Mutating an antibody Fv against a Chloroflexota UPF0235 protein

The target, UPF0235 protein E6I44_11725 from a Chloroflexota bacterium: MLALRRDGERVTFTIRVTSRAAANSVGGERDGALLVRVSAPPVEGKANRAVIVLLAEALGLPKSAVRVERGTTARTKRVSVPRDAEAALQRLTK

The starting Fv: VH: EVQLVQSGGDLVQPGGSLRLSCAVSGFTSRDHTGTWVRQAPGRGLEWVSLIYFGGGTHYADSVKGRFTISRDNSKNTLYLQMNSLRVEDTAVYYCARKYYFIFGGDSFDYWGQGTLVTVSS VL: DIQMTQSPSALSASVGDRVTITCQASQDIQGDLNWYQQKPGKAPKLLIYDASLRATGVPSRFSGGGSGTDFTFTISSLQPEDIATYYCHQDWVFPWTFGQGTKVELK

Here is the predicted structure of the unmutated complex.
Amino acid sequence: MLALRRDGERVTFTIRVTSRAAANSVGGERDGALLVRVSAPPVEGKANRAVIVLLAEALGLPKSAVRVERGTTARTKRVSVPRDAEAALQRLTK
Amino acid sequence: EVQLVQSGGDLVQPGGSLRLSCAVSGFTSRDHTGTWVRQAPGRGLEWVSLIYFGGGTHYADSVKGRFTISRDNSKNTLYLQMNSLRVEDTAVYYCARKYYFIFGGDSFDYWGQGTLVTVSS
Amino acid sequence: DIQMTQSPSALSASVGDRVTITCQASQDIQGDLNWYQQKPGKAPKLLIYDASLRATGVPSRFSGGGSGTDFTFTISSLQPEDIATYYCHQDWVFPWTFGQGTKVELK
Repeated sequence: MLALRRDGERVTFTIRVTSRAAANSVGGERDGALLVRVSAPPVEGKANRAVIVLLAEALGLPKSAVRVERGTTARTKRVSVPRDAEAALQRLTK
Repeated sequence: EVQLVQSGGDLVQPGGSLRLSCAVSGFTSRDHTGTWVRQAPGRGLEWVSLIYFGGGTHYADSVKGRFTISRDNSKNTLYLQMNSLRVEDTAVYYCARKYYFIFGGDSFDYWGQGTLVTVSS
Repeated sequence: DIQMTQSPSALSASVGDRVTITCQASQDIQGDLNWYQQKPGKAPKLLIYDASLRATGVPSRFSGGGSGTDFTFTISSLQPEDIATYYCHQDWVFPWTFGQGTKVELK
């Protein structure tokens, strides 16, 4: 299952990013991390931007509510969202 | 060749209801973030509502509780149910959709032709 | 709500002129600023997204820049078909908001 840390009004979780994918997608879980595929190249900024947009759309959030906390250049990233989005986040792991 | 074809605009009285439709033609698509934007005669653009491909919805304060955005993915159609209509809801209503998941941003590539809604006694 | 203020409200220019429109956000919106073109009786058309990126098929004479609160939109060499109203739009926070528009006319 997805490993979550609850910290006040936010939840933090790990994503595993595949760059240069054929299409953007989010869903499924491996080793406690949410799987995210983006077509953007693994260039700093572009991959993170694509991740933020995709997660916001998938979770029904404004982009300002999705934060990349760590791993801005790494394939494994720590992300936080408002705690109210936890149920929607758990549904993405399936 | 991709077109968003709108329907459902009409003249209605205050307090009335109307459902706008926006269908994609000319290309098969799965899930798209969709939005409604309106323009009162002689005025600028005003965002009305959004539905994300994941199903989350958002509304402008002026329409919350009266308008409902929805979609039917099997028909590739976006809807706006408008209840308790007011004179100030008079506008051309545009639908727009984000067609490709490979673009960054929330910007909308494809727009319908617009449909006039007139609310008048 | 974030207010988007465009300058100027209207302008006249000749074919070949460089046209610049500014857009100011009342709060920091990062780079989440889009530019739309609208001709009379037509739907808006996306030109620039994320402040500086051209949408598919948009000619290179159109460009955008800026971040935070101050943004610019430029037509490097105005063509007759560029006569339209231009709107900036922020999609950082809800409600999404547009600028009031800038009408570009041929001199």

The site follows a target helix bearing R49, V53 and E57, turns through G60, L61 and P62, and reaches K63 and S64, with loop residue N24 nearby. HC and LC mark the binder's heavy and light chains, each numbered sequentially. All structures and effects here come from computation, not experiment. Each mutant is compared with the parent sequence, the best design up to that point.

What does HC Y52→H + LC F94→W do, when HC Y52 lies against target E57, G60 and L61 and hydrogen-bonds to the L61 backbone, and LC F94 rests on target P62? Predicted binding is reduced, and the mutant cannot be placed reliably. Histidine may fall short of the backbone, or tryptophan may crowd the proline; the effects cannot be separated.

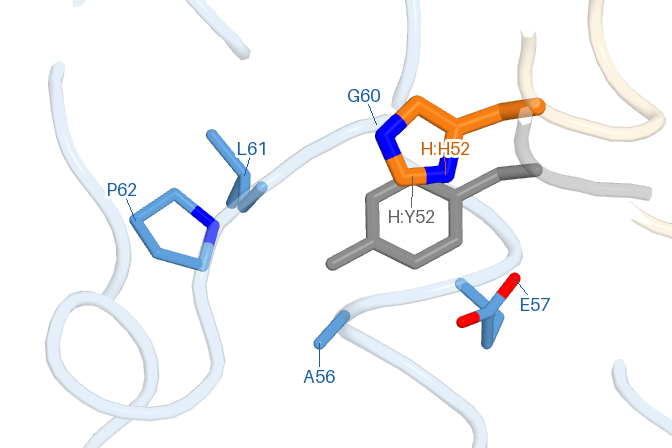
HC Y52→H beside target E57, G60 and L61, with the old side chain gray, the new one orange and target residues blue. These views use one predicted model apiece and draw its polar contacts as dashes; the discussion ignores those that don't recur across predictions.

HC D31 in CDR-H1 makes no consistent contact with the target. How does HC D31→Y fare? It is predicted to weaken binding. No dependable binding mode emerges, and with no known contact to lose, the cause is unclear.

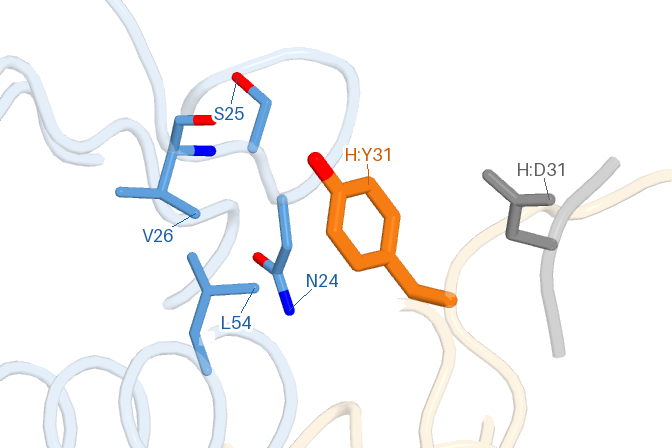
HC D31→Y near target N24 and S25, with the mutant laid onto the parent's pose.

LC D32 forms salt bridges with target R49 and K63, while LC F94 sits on target P62. What follows from LC D32→E + LC F94→Y? The mutant is expected to be a weaker binder, and its placement is uncertain. Both mutations preserve the general chemistry but add length, so exact reach may matter at either position.

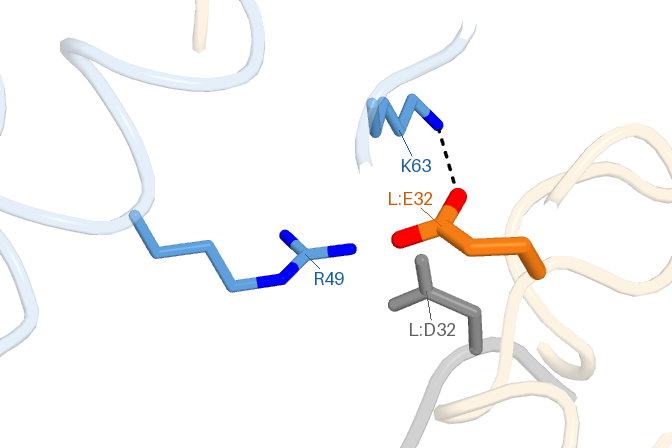
LC D32→E with target R49 and K63.

What is the effect of LC V93→L, at a residue that only grazes target S64? It is predicted to diminish binding, leaving no trustworthy model of the complex. A larger hydrocarbon plausibly has little to offer a polar serine.

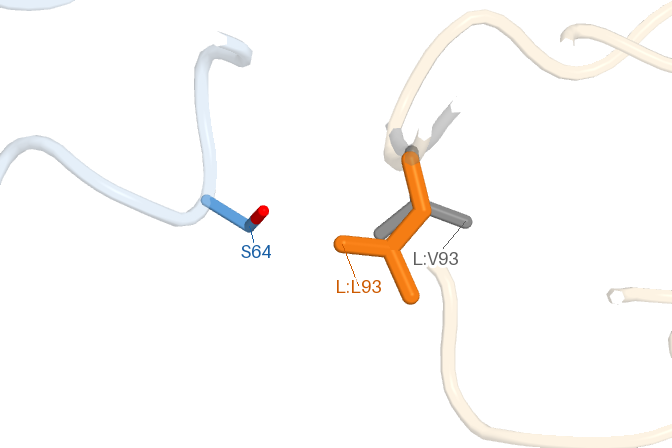
LC V93→L next to target S64.

LC W92 lies against target K63 and S64, and its backbone hydrogen-bonds to S64. What happens with LC W92→N? This mutation is expected to reduce affinity, and the Fv finds no well-defined position. Asparagine keeps the backbone groups, so the loss of the broad aromatic surface is the likelier cause.

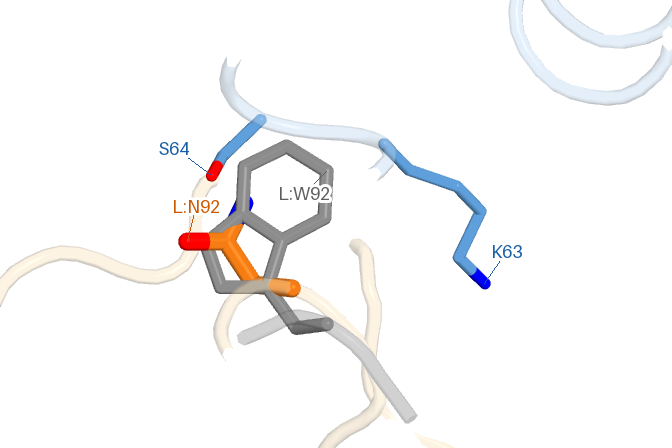
LC W92→N with target K63 and S64.

How does HC F53→L affect binding, given that the phenylalanine leans on target E57? Predicted binding is reduced, with no reliable pose. Leucine is also hydrophobic, but may cover the helix surface less well than a flat ring.

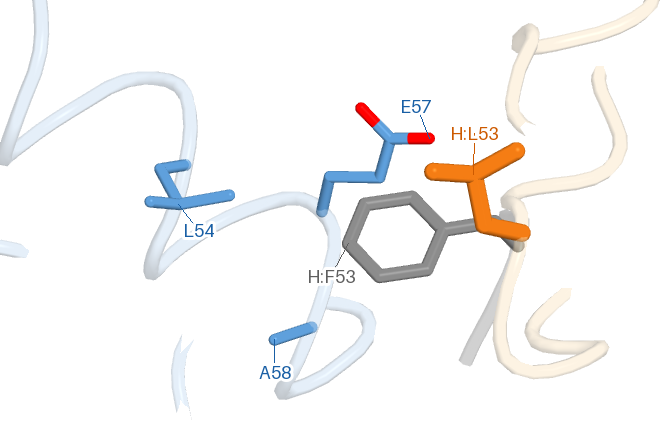
HC F53→L beside target L54, E57 and A58.

What about HC Y52→D + HC G105→F + HC D106→S + LC D91→R? HC Y52 holds the target's E57–L61 stretch, HC G105 and D106 skim target V53 and K63 (G105 also R49), and LC D91 is salt-bridged to target K63. The combination is predicted to weaken binding and cannot be positioned with confidence. Aspartate near target E57 and arginine near K63 would each bring like charges together, though no single mutation can be blamed.

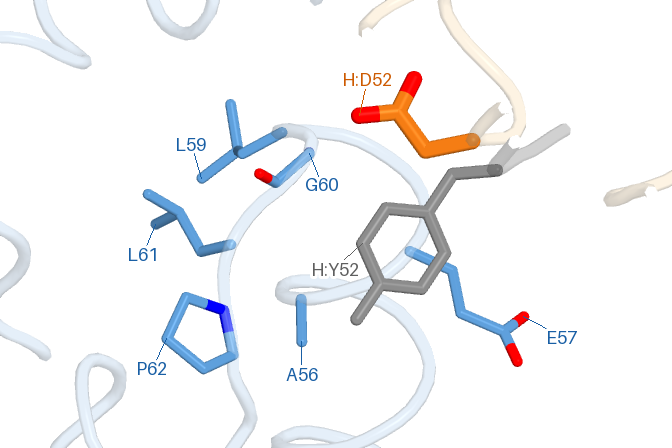
HC Y52→D near target E57, G60 and L61, with the mutant laid onto the parent's pose.

What does HC D106→E do by itself, where the aspartate just brushes target V53 and K63? The mutant is expected to be a weaker binder, and its pose is unresolved. A longer charged side chain may sit poorly beside the nonpolar valine.

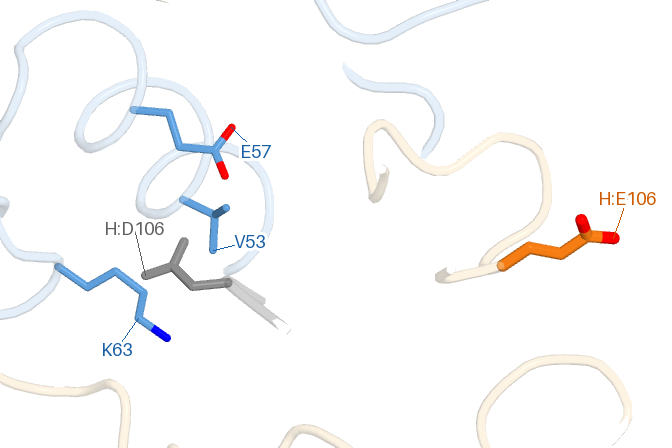
HC D106→E near target V53, E57 and K63, with the mutant laid onto the parent's pose.

HC G54 in CDR-H2 makes only glancing contact with target E57. What comes of HC G54→S? Predicted binding is greatly improved, and this mutant becomes the parent sequence. The serine hydrogen-bonds to the backbone of target E57 and nestles against A58. Carbonyls at the end of a helix often lack partners, and a small hydroxyl side chain appears well placed to supply one.

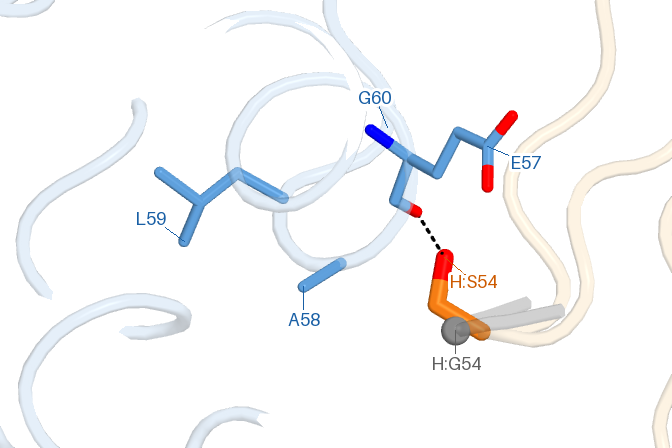
HC G54→S with target E57, A58, L59 and G60.

HC G104 in CDR-H3 has no lasting contact with the target. What does HC G104→A change? Predicted binding is essentially unchanged, so the parent is kept. The alanine just reaches target N24, probably too lightly to matter.

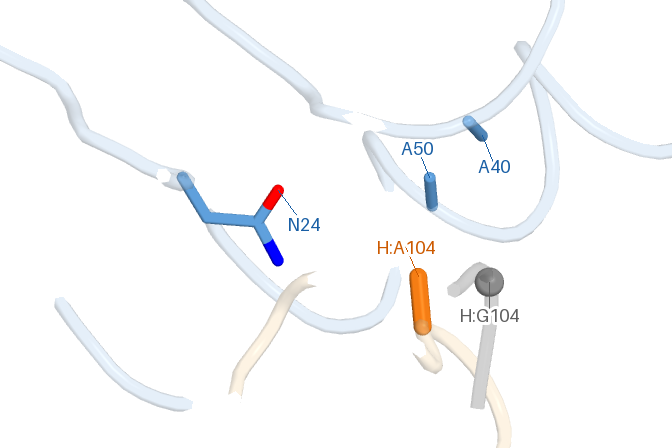
HC G104→A near target N24, A40 and A50.

How does HC D31→Y behave in the parent carrying HC S54, where D31 still lacks a regular target partner? It is predicted to weaken binding sharply. The tyrosine makes only faint contact with target N24 and S25, which does not explain so large a loss. Its bulk might disturb how the loop sits.

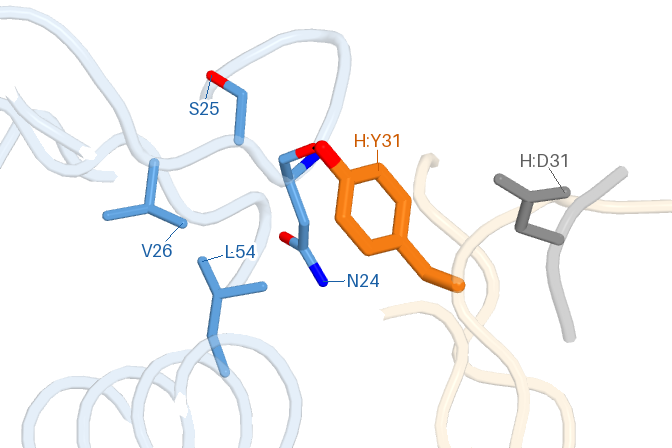
HC D31→Y near target N24 and S25, with the parent laid onto the mutant's pose.

What does LC F94→Y do alone, at the ring resting on target P62? It is expected to reduce affinity greatly, and no convincing pose remains. The only addition is a hydroxyl, which may be awkward to accommodate at this nonpolar contact.

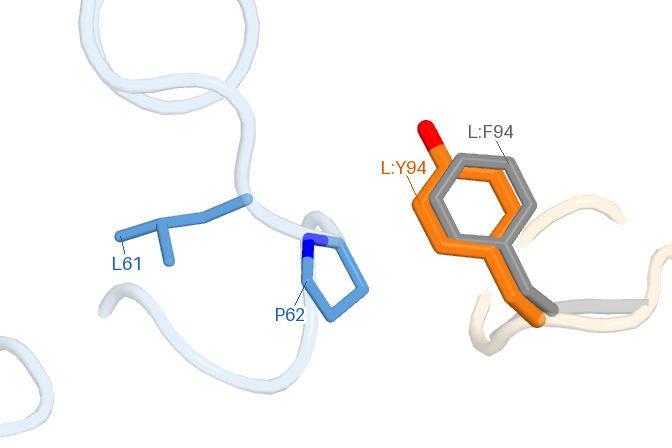
LC F94→Y beside target L61 and P62.

HC Y52 now covers target A56, E57, G60 and L61, and still hydrogen-bonds to the L61 backbone. What is the result of HC Y52→S? The mutant is expected to be a much weaker binder and has no dependable placement. Serine keeps a hydroxyl, but presumably cannot reach as far or replace the ring's packing.

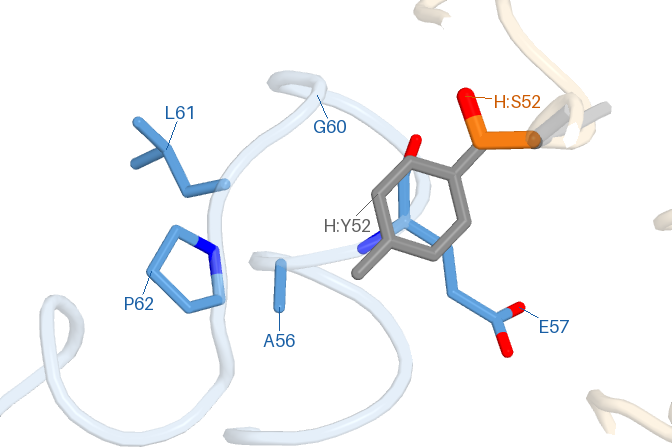
HC Y52→S near target A56, E57, G60 and L61, with the mutant laid onto the parent's pose.

What happens with HC G104→V + LC V93→D, when the glycine has no steady partner and the valine grazes target P62 and S64? The pair is predicted to strengthen binding and is carried forward. LC D93 sits against target S64 and hydrogen-bonds to it, while HC V104 stays out of regular contact. LC W92 also gains a backbone-to-backbone bond with target K63 and loses its bond to the S64 side chain. Aspartate plausibly suits the serine better than valine or leucine, though neither mutation is tested alone.

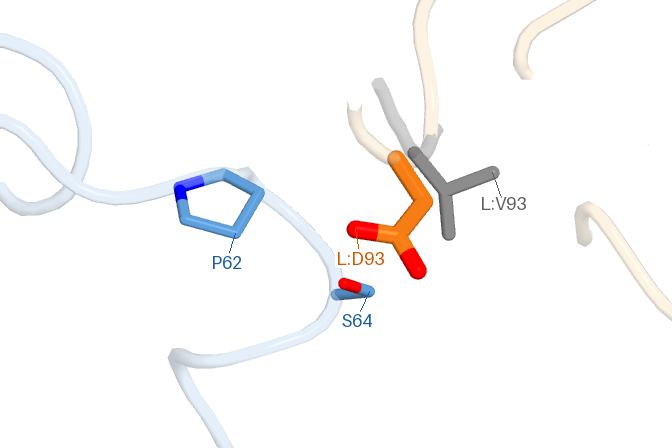
LC V93→D with target P62 and S64.

LC W92 now lies against target K63 and S64 and bonds backbone-to-backbone with both. How does LC W92→Y fare? It is predicted to boost binding and joins the parent sequence. Tyrosine keeps the backbone bonds and the S64 packing, but no longer packs against K63. Elsewhere, HC I102 and V104 gain backbone bonds to target V43 and P41, respectively, and HC I102 settles against target K46, while HC Y100 loses its packing with target V53. A smaller ring may let the Fv seat differently while retaining the aromatic surface that asparagine lacks.

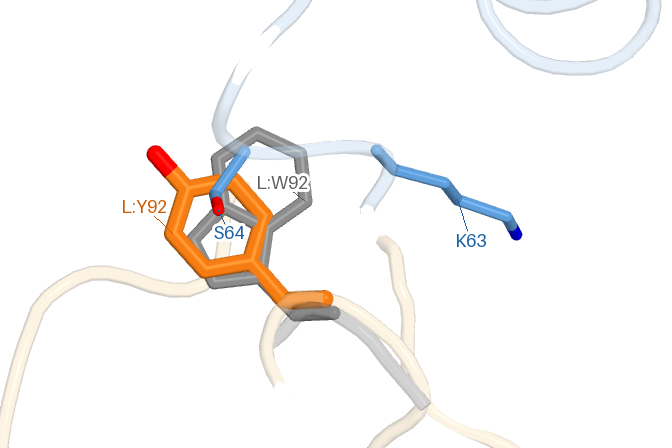
LC W92→Y with target K63 and S64.

What follows from HC G56→A + HC D106→T + LC Q30→R + LC L53→N? HC G56 skims target G60, HC D106 has no stable contact, LC Q30 brushes target R49, and LC L53 rests on target V43 and K46. The combination is expected to enhance affinity and becomes the parent sequence. LC R30 hydrogen-bonds to the backbone of target K63 and V66, and HC T106 meets target V53. HC A56 still only skims target G60, and LC N53 lightly touches target K46 and R49.

The pose also shifts: HC T33 gains a hydrogen bond and HC K98 a salt bridge with target E57, HC F53 reaches target L54, and HC I102 lets go of target V43, K46 and R49. Arginine's reach to backbone carbonyls and threonine's methyl beside a valine are plausible benefits, but the credit belongs to the whole set.

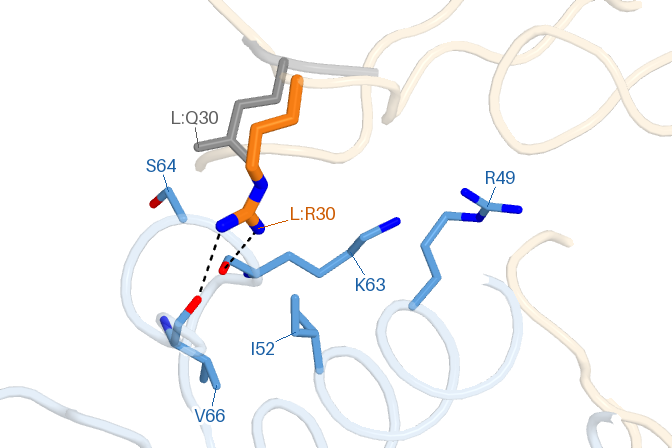
LC Q30→R with target R49, K63, S64 and V66.

HC F101 only brushes target A22, A23 and N24, and HC V104 grazes target A50. What does HC F101→G + HC V104→A do? Predicted binding is about the same, and the parent stays. HC G101 has no regular contact, HC A104 fits against target A50, and HC Y100 loses its packing with target E57. Either these side chains contribute little, or gains and losses cancel.

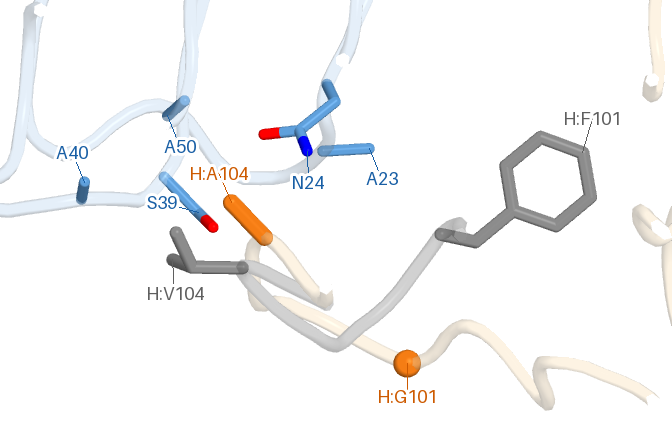
HC F101→G + HC V104→A near target A23, N24 and A50.

What is the effect of HC S54→M + HC F103→K + HC G105→F + LC F94→Y? HC S54 bonds to the target E57 backbone and touches A58, HC F103 and G105 graze target S39 and V53, respectively, and LC F94 rests on target P62. The set is predicted to diminish binding and is not kept. HC F105 fills in against target N24, A50, V53 and L54, the HC K103 backbone bonds to target N24 and S39, and LC Y94 stays on target P62. However, HC M54 cannot make the serine's hydrogen bond, HC Y100 loses its bond to target E57, and HC Y52 and F53 lose packing with target L61 and L54, respectively. These losses probably outweigh the new contacts, and LC F94→Y, unfavorable alone, may contribute.

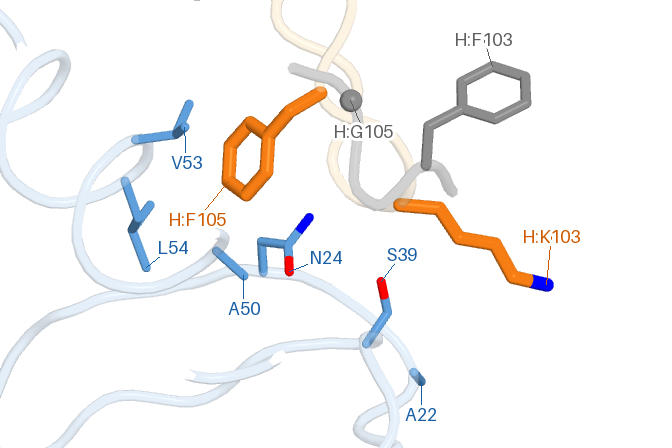
HC F103→K + HC G105→F with target N24, S39, A50, V53 and L54.

The best design overall carries HC G54→S + HC G56→A + HC G104→V + HC D106→T + LC Q30→R + LC L53→N + LC W92→Y + LC V93→D. Its interface is modelled with confidence, and it is expected to be a much stronger binder than the starting Fv.

Its sequence: VH: EVQLVQSGGDLVQPGGSLRLSCAVSGFTSRDHTGTWVRQAPGRGLEWVSLIYFSGATHYADSVKGRFTISRDNSKNTLYLQMNSLRVEDTAVYYCARKYYFIFVGTSFDYWGQGTLVTVSS VL: DIQMTQSPSALSASVGDRVTITCQASQDIRGDLNWYQQKPGKAPKLLIYDASNRATGVPSRFSGGGSGTDFTFTISSLQPEDIATYYCHQDYDFPWTFGQGTKVELK

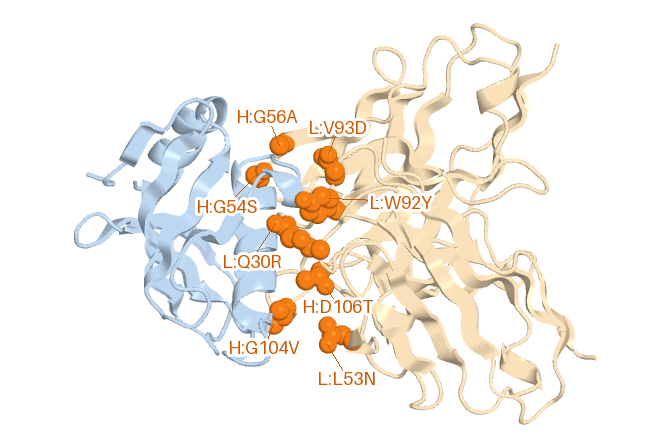
The final complex, with the target pale blue, the binder pale orange and side chains that differ from the start as orange spheres.

The predictions favor a binder that grips the end of the target helix and the turn beyond it. Around target E57 to L61, that means aromatic rings at HC Y52 and F53 and a small hydrogen-bond donor at HC S54, the clearest single gain. HC T33, K98 and Y100 supply polar partners for target E57. Target R49 and K63 are met by the short acidic side chains of LC D32, D50 and D91, target P62 by LC F94, and target S64 by an aromatic residue at LC 92, preferably tyrosine. LC D93 at target S64, LC R30 at the target K63 and V66 backbone, and HC T106 at target V53 are favored as parts of combinations.

The predictions argue against shrinking HC Y52, replacing the rings at HC 53 or LC 92 with leucine or asparagine, respectively, and placing tyrosine at HC 31 or LC 94, leucine at LC 93 or glutamate at HC 106. HC 101 and 104 appear more tolerant, but extra CDR-H3 contacts seem a poor trade for the hydrogen bonds around target E57.